# Fitting a helical minibinder to VapC

This site on the archaeal tRNA(fMet)-specific endonuclease VapC poses a problem of mixed chemistry. Aromatic and aliphatic side chains lie among charged ones, beside an acidic loop, so a binder must cover nonpolar surface while accommodating groups that prefer water. All structures and outcomes described here were computed, not measured.

Target sequence: MKYVFDTEAILKFYLGEDGAPTVLELLRQVHDKKVKGYISVINLTEFYYILYRKSPEIAKEKVNNLLSFKLGPHEIKDNDLWREAGKFKAIYNIPLADAFAAATANHLKATLVAGKDADFEGLDVEIMRV

Starting binder: SIEDLLKELLGLLDKYKDFFKEVFKVNKEELDEFVEELKKELKDFFDEKKPGKPEALKEFFKKQIKKLIFFVNN

Modelled complex:
Amino acid sequence: MKYVFDTEAILKFYLGEDGAPTVLELLRQVHDKKVKGYISVINLTEFYYILYRKSPEIAKEKVNNLLSFKLGPHEIKDNDLWREAGKFKAIYNIPLADAFAAATANHLKATLVAGKDADFEGLDVEIMRV
Amino acid sequence: SIEDLLKELLGLLDKYKDFFKEVFKVNKEELDEFVEELKKELKDFFDEKKPGKPEALKEFFKKQIKKLIFFVNN
């Protein structure tokens, strides 16, 4: 089983918002190598800058903590990946970071773990909303 | 049974405690004590409210997980 986490899902975990218990269980399973977990470097960048606005030290600490769960940062090395993200942005007019989260999930044949605020209606992607 | 669910949730609190000891900088003794307090609250909720459906027990457990996440992040 493979999961890709969007920015909102990760923020819900750290902020203790609704959905945090579900994300916690998935992250525990990733850490224990029972499932594979990924985050697009685009979503990781978004997580970092949101925290950086509050404190550069908090941003560094929480990113290091997140990566210690053995979550795999997923780089943009395949042209098909960024082309699919661009297509999602163009057709569905979703935020670019959401487009990369969905494209990364499809590229990896993974389930996208996404917050409920993001609009993925109509996209051909397997989604678990949190 | 709802009693089996309670036992499962108590066990999950122990698993999350162990996980958090590995991935967060926490005082291990303080975390042990905090998790025991959460387990007591879960048992007390079960005994006092006698929830007939698992949803009520699961919703209370979600609140306890939010407390635990706050504890390890602060």

Initially, the binder's first helix lay against target L24, E25, R28, H31 and F69. The following loop reached target F13 and N65, and the third helix met target F13, D18, A20, P21 and K62. A script chose the substitutions, always in the binder, and each design was built on and compared with the running best.

## Design 1

Y16→L + F19→E + E22→M ranked far lower and was discarded. In the first helix, L16 lost tyrosine's hydrogen bond to target E25, and M22 lost glutamate's to target H31. E19 formed a salt bridge with target R28 but gave up packing against L24, H31 and F69. The ion pair apparently could not repay these combined losses.

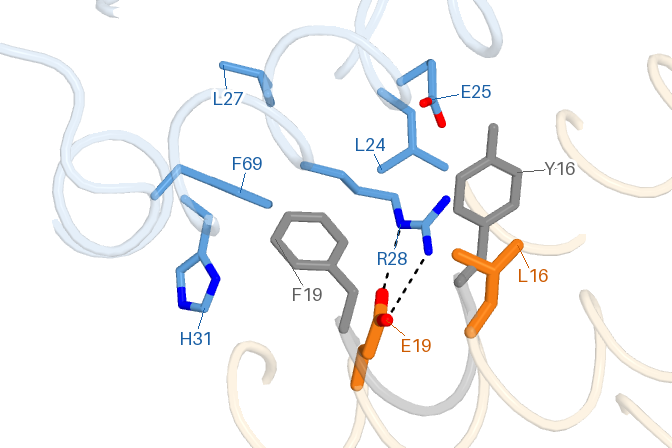
F19→E and Y16→L near target E25, R28 and H31, with old side chains gray, new ones orange and target residues blue. Throughout, dashed lines are the polar contacts of just the one model drawn; a bond that most other predictions lack is treated as absent in the text.

## Design 2

With F19→I + P54→E, computed binding went up, giving a new running best. Isoleucine preserved nonpolar contact with target R28, H31 and F69, though not L24, while binder V23 gained packing against target N65 and S68. Position 54, in the third helix, made no stable contact before or after. Neither substitution could be credited alone.

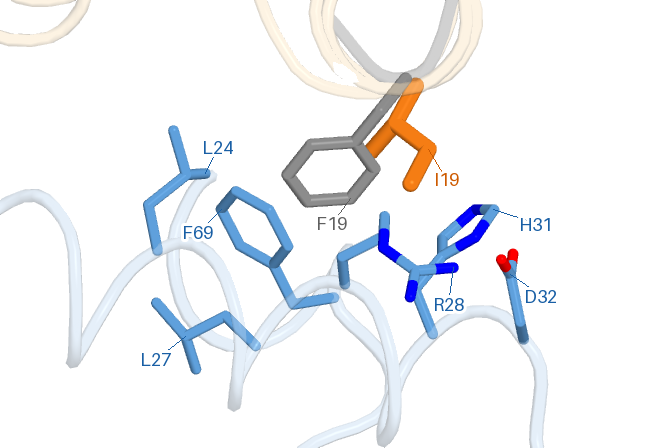
F19→I beside target L24, R28, H31 and F69.

## Design 3

K62→R + I65→V + F70→R improved the modelled interface, and all three were retained. Binder positions 62 and 65, in the third helix, still rested on target P21. Whereas F70 had lacked a steady partner, R70 touched target G16 and hydrogen-bonded to its backbone. A long hydrogen-bond donor plausibly suited this loop, although its contribution was not isolated.

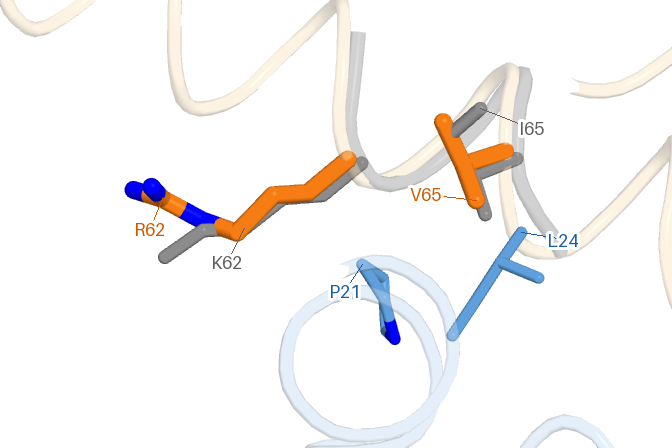
I65→V and K62→R near target P21 and L24.

## Design 4

Y16→I + R62→I was expected to be a much weaker binder and was set aside. I62 maintained contact with target P21, but I16 touched only target L24, losing the packing against R28 and the hydrogen bond to E25. Removing tyrosine's ring and hydroxyl seemed the likelier cause.

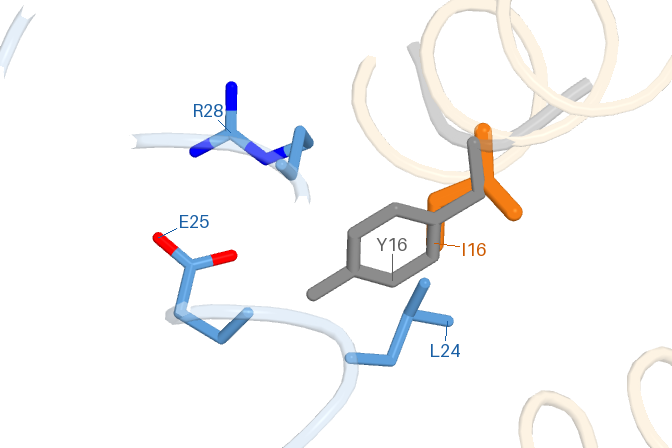
Y16→I beside target L24, E25 and R28.

## Design 5

Y16→R + F20→Y + F24→Y sent computed binding sharply down and was dropped. The binder could not be placed reliably, so its new contacts were unknown. Possible liabilities included a positive charge near target R28 and hydroxyls on rings that had lain against target L24 and F13.

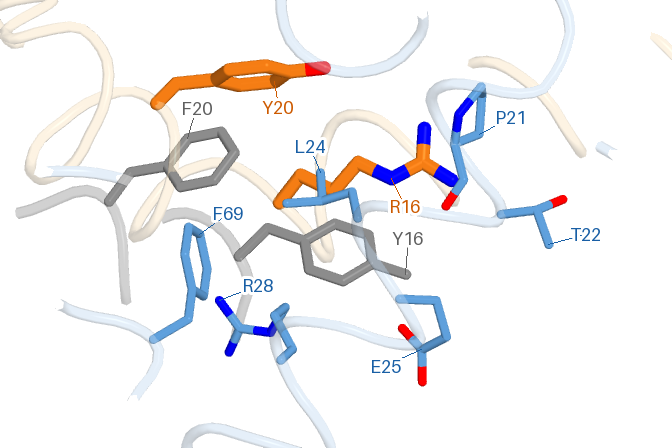
Y16→R and F20→Y with target L24, E25 and R28.

## Design 6

F24→S + K66→R ranked higher and became the running best. In the binder's loop, serine exchanged packing against target F13, Y14 and N65 for a hydrogen bond to N65. In the third helix, R66 kept lysine's salt bridge to target D18, adding packing against E17 and D18 and a hydrogen bond to the G16 backbone. Either new polar pairing could have helped.

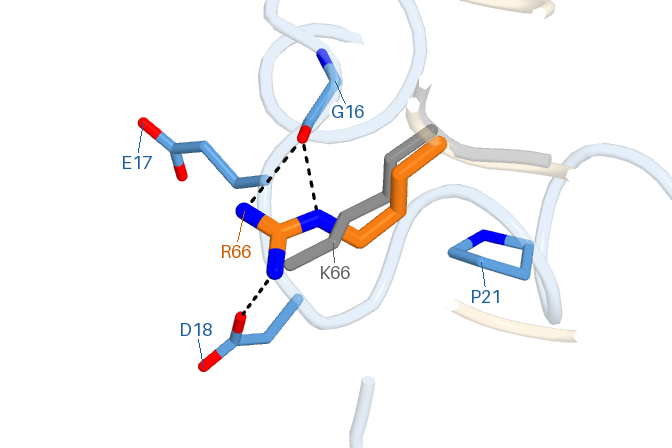
K66→R beside target G16, E17, D18 and P21.

## Design 7

With E22→Q + R66→P, the modelled interface deteriorated greatly, and the pair was rejected. Q22 still hydrogen-bonded to target H31, whereas P66 retained only target P21 and lost the acidic loop. Proline also lacks a backbone amide hydrogen, so it may have distorted the third helix. Consistent with this, binder R62 and R70 lost packing too.

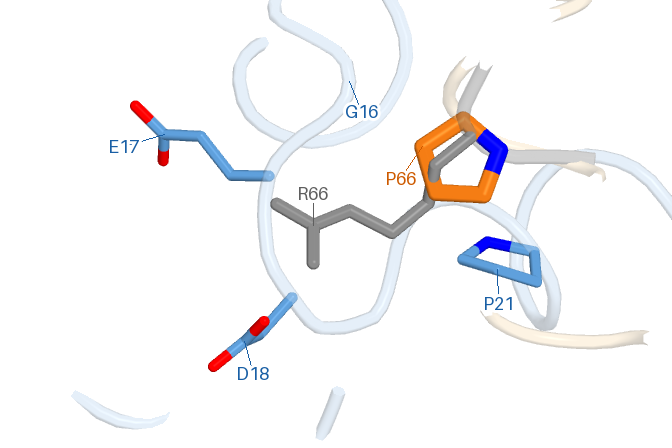
R66→P near target G16, D18 and P21.

## Design 8

R62→K + R66→K ranked about the same, leaving the running best in place. Both lysines touched target P21, and K66 kept the salt bridge to target D18 without the hydrogen bond to G16. Arginine's extra contacts thus appeared dispensable, indirectly suggesting that S24 had contributed to the earlier gain.

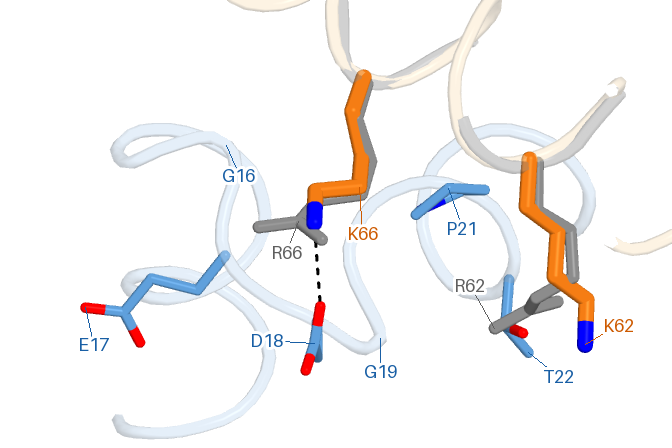
R66→K and R62→K near target D18 and P21.

## Design 9

I19→F + V23→T left computed binding essentially unchanged and was not adopted. The larger F19 added contacts with target L24 and L27. T23 kept the backbone hydrogen bond with target N65 and touched H31 instead of S68, while binder S24 lost its bond to N65. Gains and losses may have cancelled.

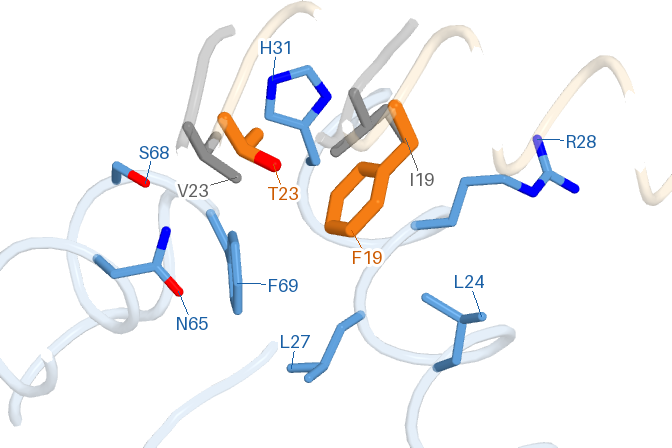
I19→F and V23→T among target L27, H31, N65 and F69.

## Design 10

R66→L + R70→N made little difference to the ranking, so both arginines stayed. Leucine lay against target G16 and P21 without a salt bridge, and N70 only grazed target L15 and G16. New contacts, from binder I69 to target P21 and binder N73 to the target F13 backbone, may have compensated. This tolerance suggested that proline's problem had been more than lost charge.

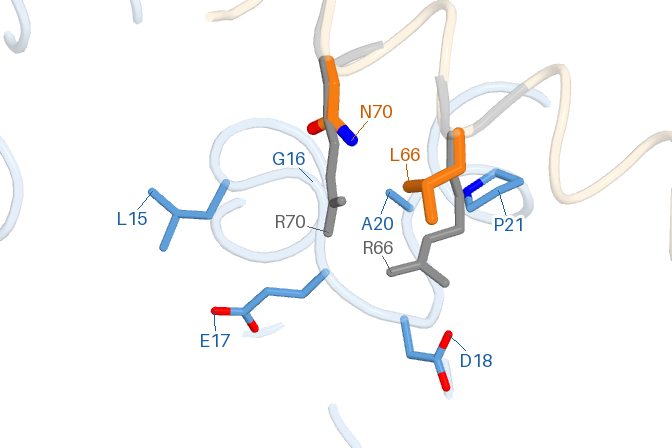
R66→L and R70→N near target L15, G16, D18 and P21.

## Design 11

I19→F + V23→T + R62→D ranked about level with the running best and was not kept. The first-helix pair repeated its earlier exchange of contacts. Binder D62 still touched target P21 despite the reversed charge, as might be expected against an uncharged ring.

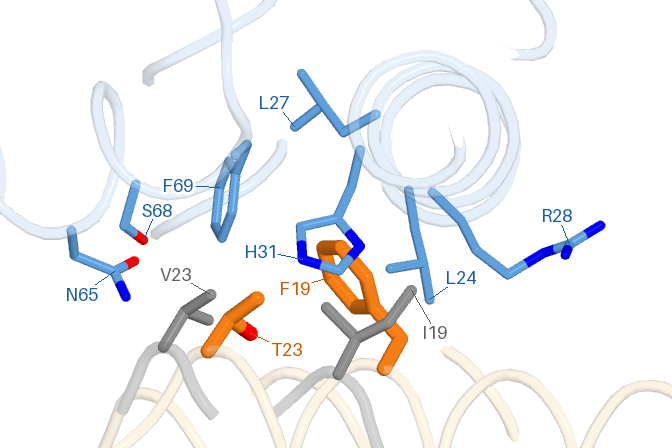
I19→F and V23→T near target L24, R28, H31 and F69.

## Design 12

I19→F + V23→T + Q64→L was expected to bind about as well as the running best, which stood. Again F19 reached more target surface while S24 lost its hydrogen bond. Neither glutamine nor leucine at position 64, in the third helix, engaged the target consistently, probably explaining the indifference there.

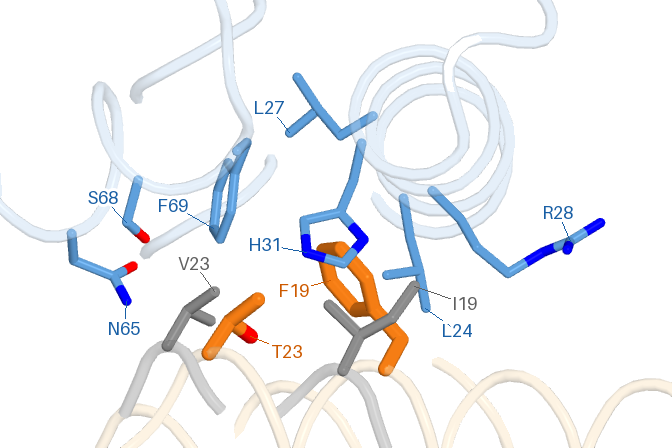
I19→F and V23→T with target H31, N65, S68 and F69.

## Design 13

Computed binding went far down with V23→S + I69→Y, and neither was retained. No dependable model emerged to explain why. Valine had covered target S68 and F69, and isoleucine had fitted against target F13, A20 and L24. Serine may have offered too little nonpolar surface, or tyrosine too much bulk.

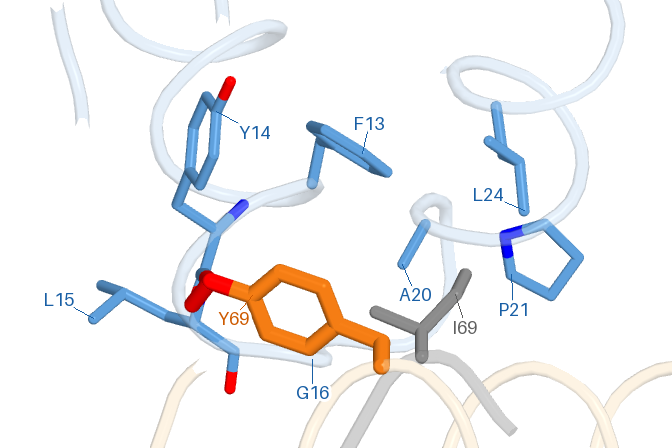
I69→Y beside target F13, A20 and L24.

## Design 14

L12→E + E22→K scarcely moved the ranking and was not carried forward. In the first helix, position 12 traded packing against target R28 for a negative charge near target E25. K22 lost the hydrogen bond to target H31 and merely brushed it. These seemingly unfavorable changes were tolerated, suggesting that both positions were peripheral.

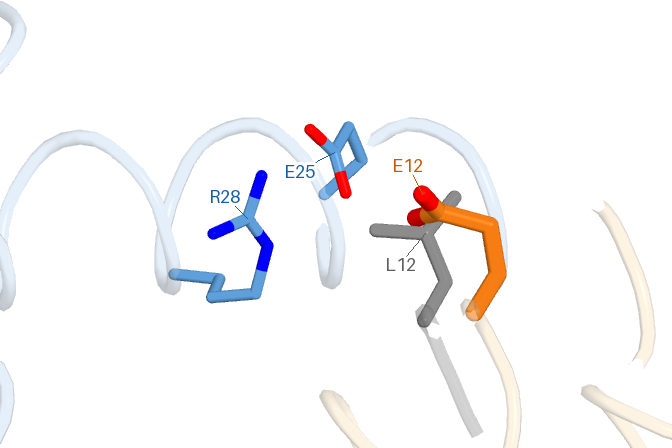
L12→E near target E25 and R28.

## Design 15

F20→Y + I69→W + N73→P ranked far lower and was discarded, its binding geometry too uncertain to assign contacts. Binder F20 and I69 had shared target F13 and L24, while N73 had met target Y14 and K62. Crowding that nonpolar patch, burying a hydroxyl or disturbing the helix end could each have been responsible.

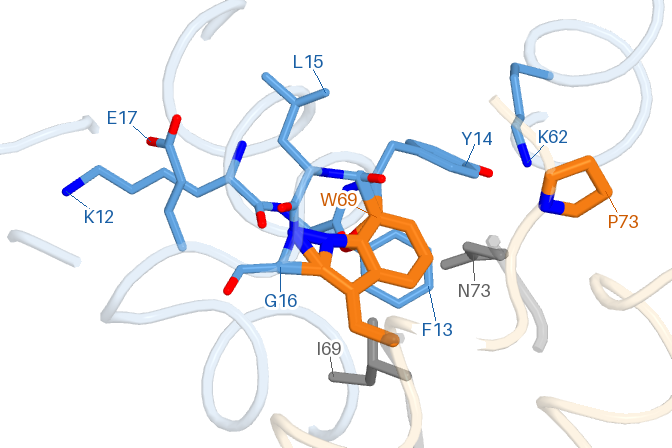
I69→W and N73→P near target F13, Y14 and K62.

## Design 16

After R62→K + R70→K, computed binding held roughly steady, and the running best remained. Binder K62 still touched target P21. K70 lay against target G16 without arginine's hydrogen bond, suggesting that this bond contributed little.

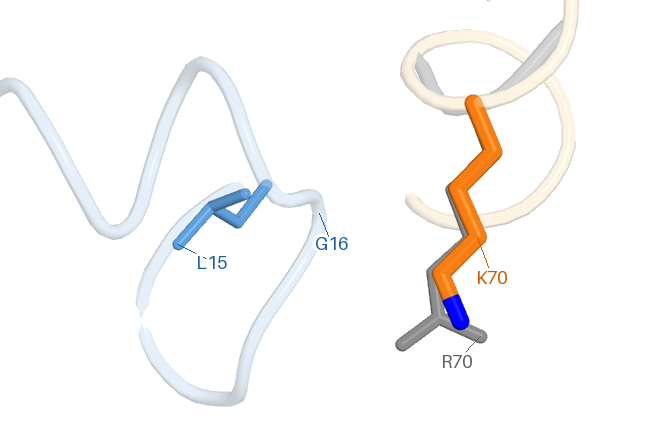
R70→K beside target L15 and G16.

## What the target favored

Design 6 was the overall best, ranking far above the start with a confidently predicted interface. It carried F19→I + F24→S + P54→E + K62→R + I65→V + K66→R + F70→R.

Final binder: SIEDLLKELLGLLDKYKDIFKEVSKVNKEELDEFVEELKKELKDFFDEKKPGKEEALKEFFRKQVRKLIRFVNN

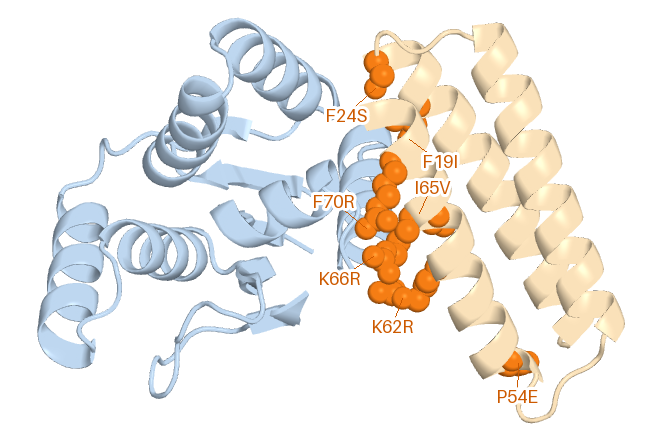
The final complex, with the target pale blue, the binder pale orange and side chains that differ from the start as orange spheres.

The predictions favored a largely nonpolar core, although grouped substitutions left individual roles inferred. In the binder's first helix, this meant tyrosine at 16 to span target L24, E25 and R28, isoleucine or phenylalanine at 19, and valine or threonine at 23 against target F69. Binder F20 and I69 covered target F13 and L24.

Around that core, the best model paired binder S24 with target N65 and placed long side chains at 66 and 70 beside the acidic loop. Positive charge there appeared optional, and binder position 62 accepted either charge. The predictions disfavored designs that replaced Y16, put a carboxylate at 19, added a hydroxyl at 20, combined serine at 23 with tyrosine at 69, placed tryptophan at 69, or introduced proline at 66 or 73.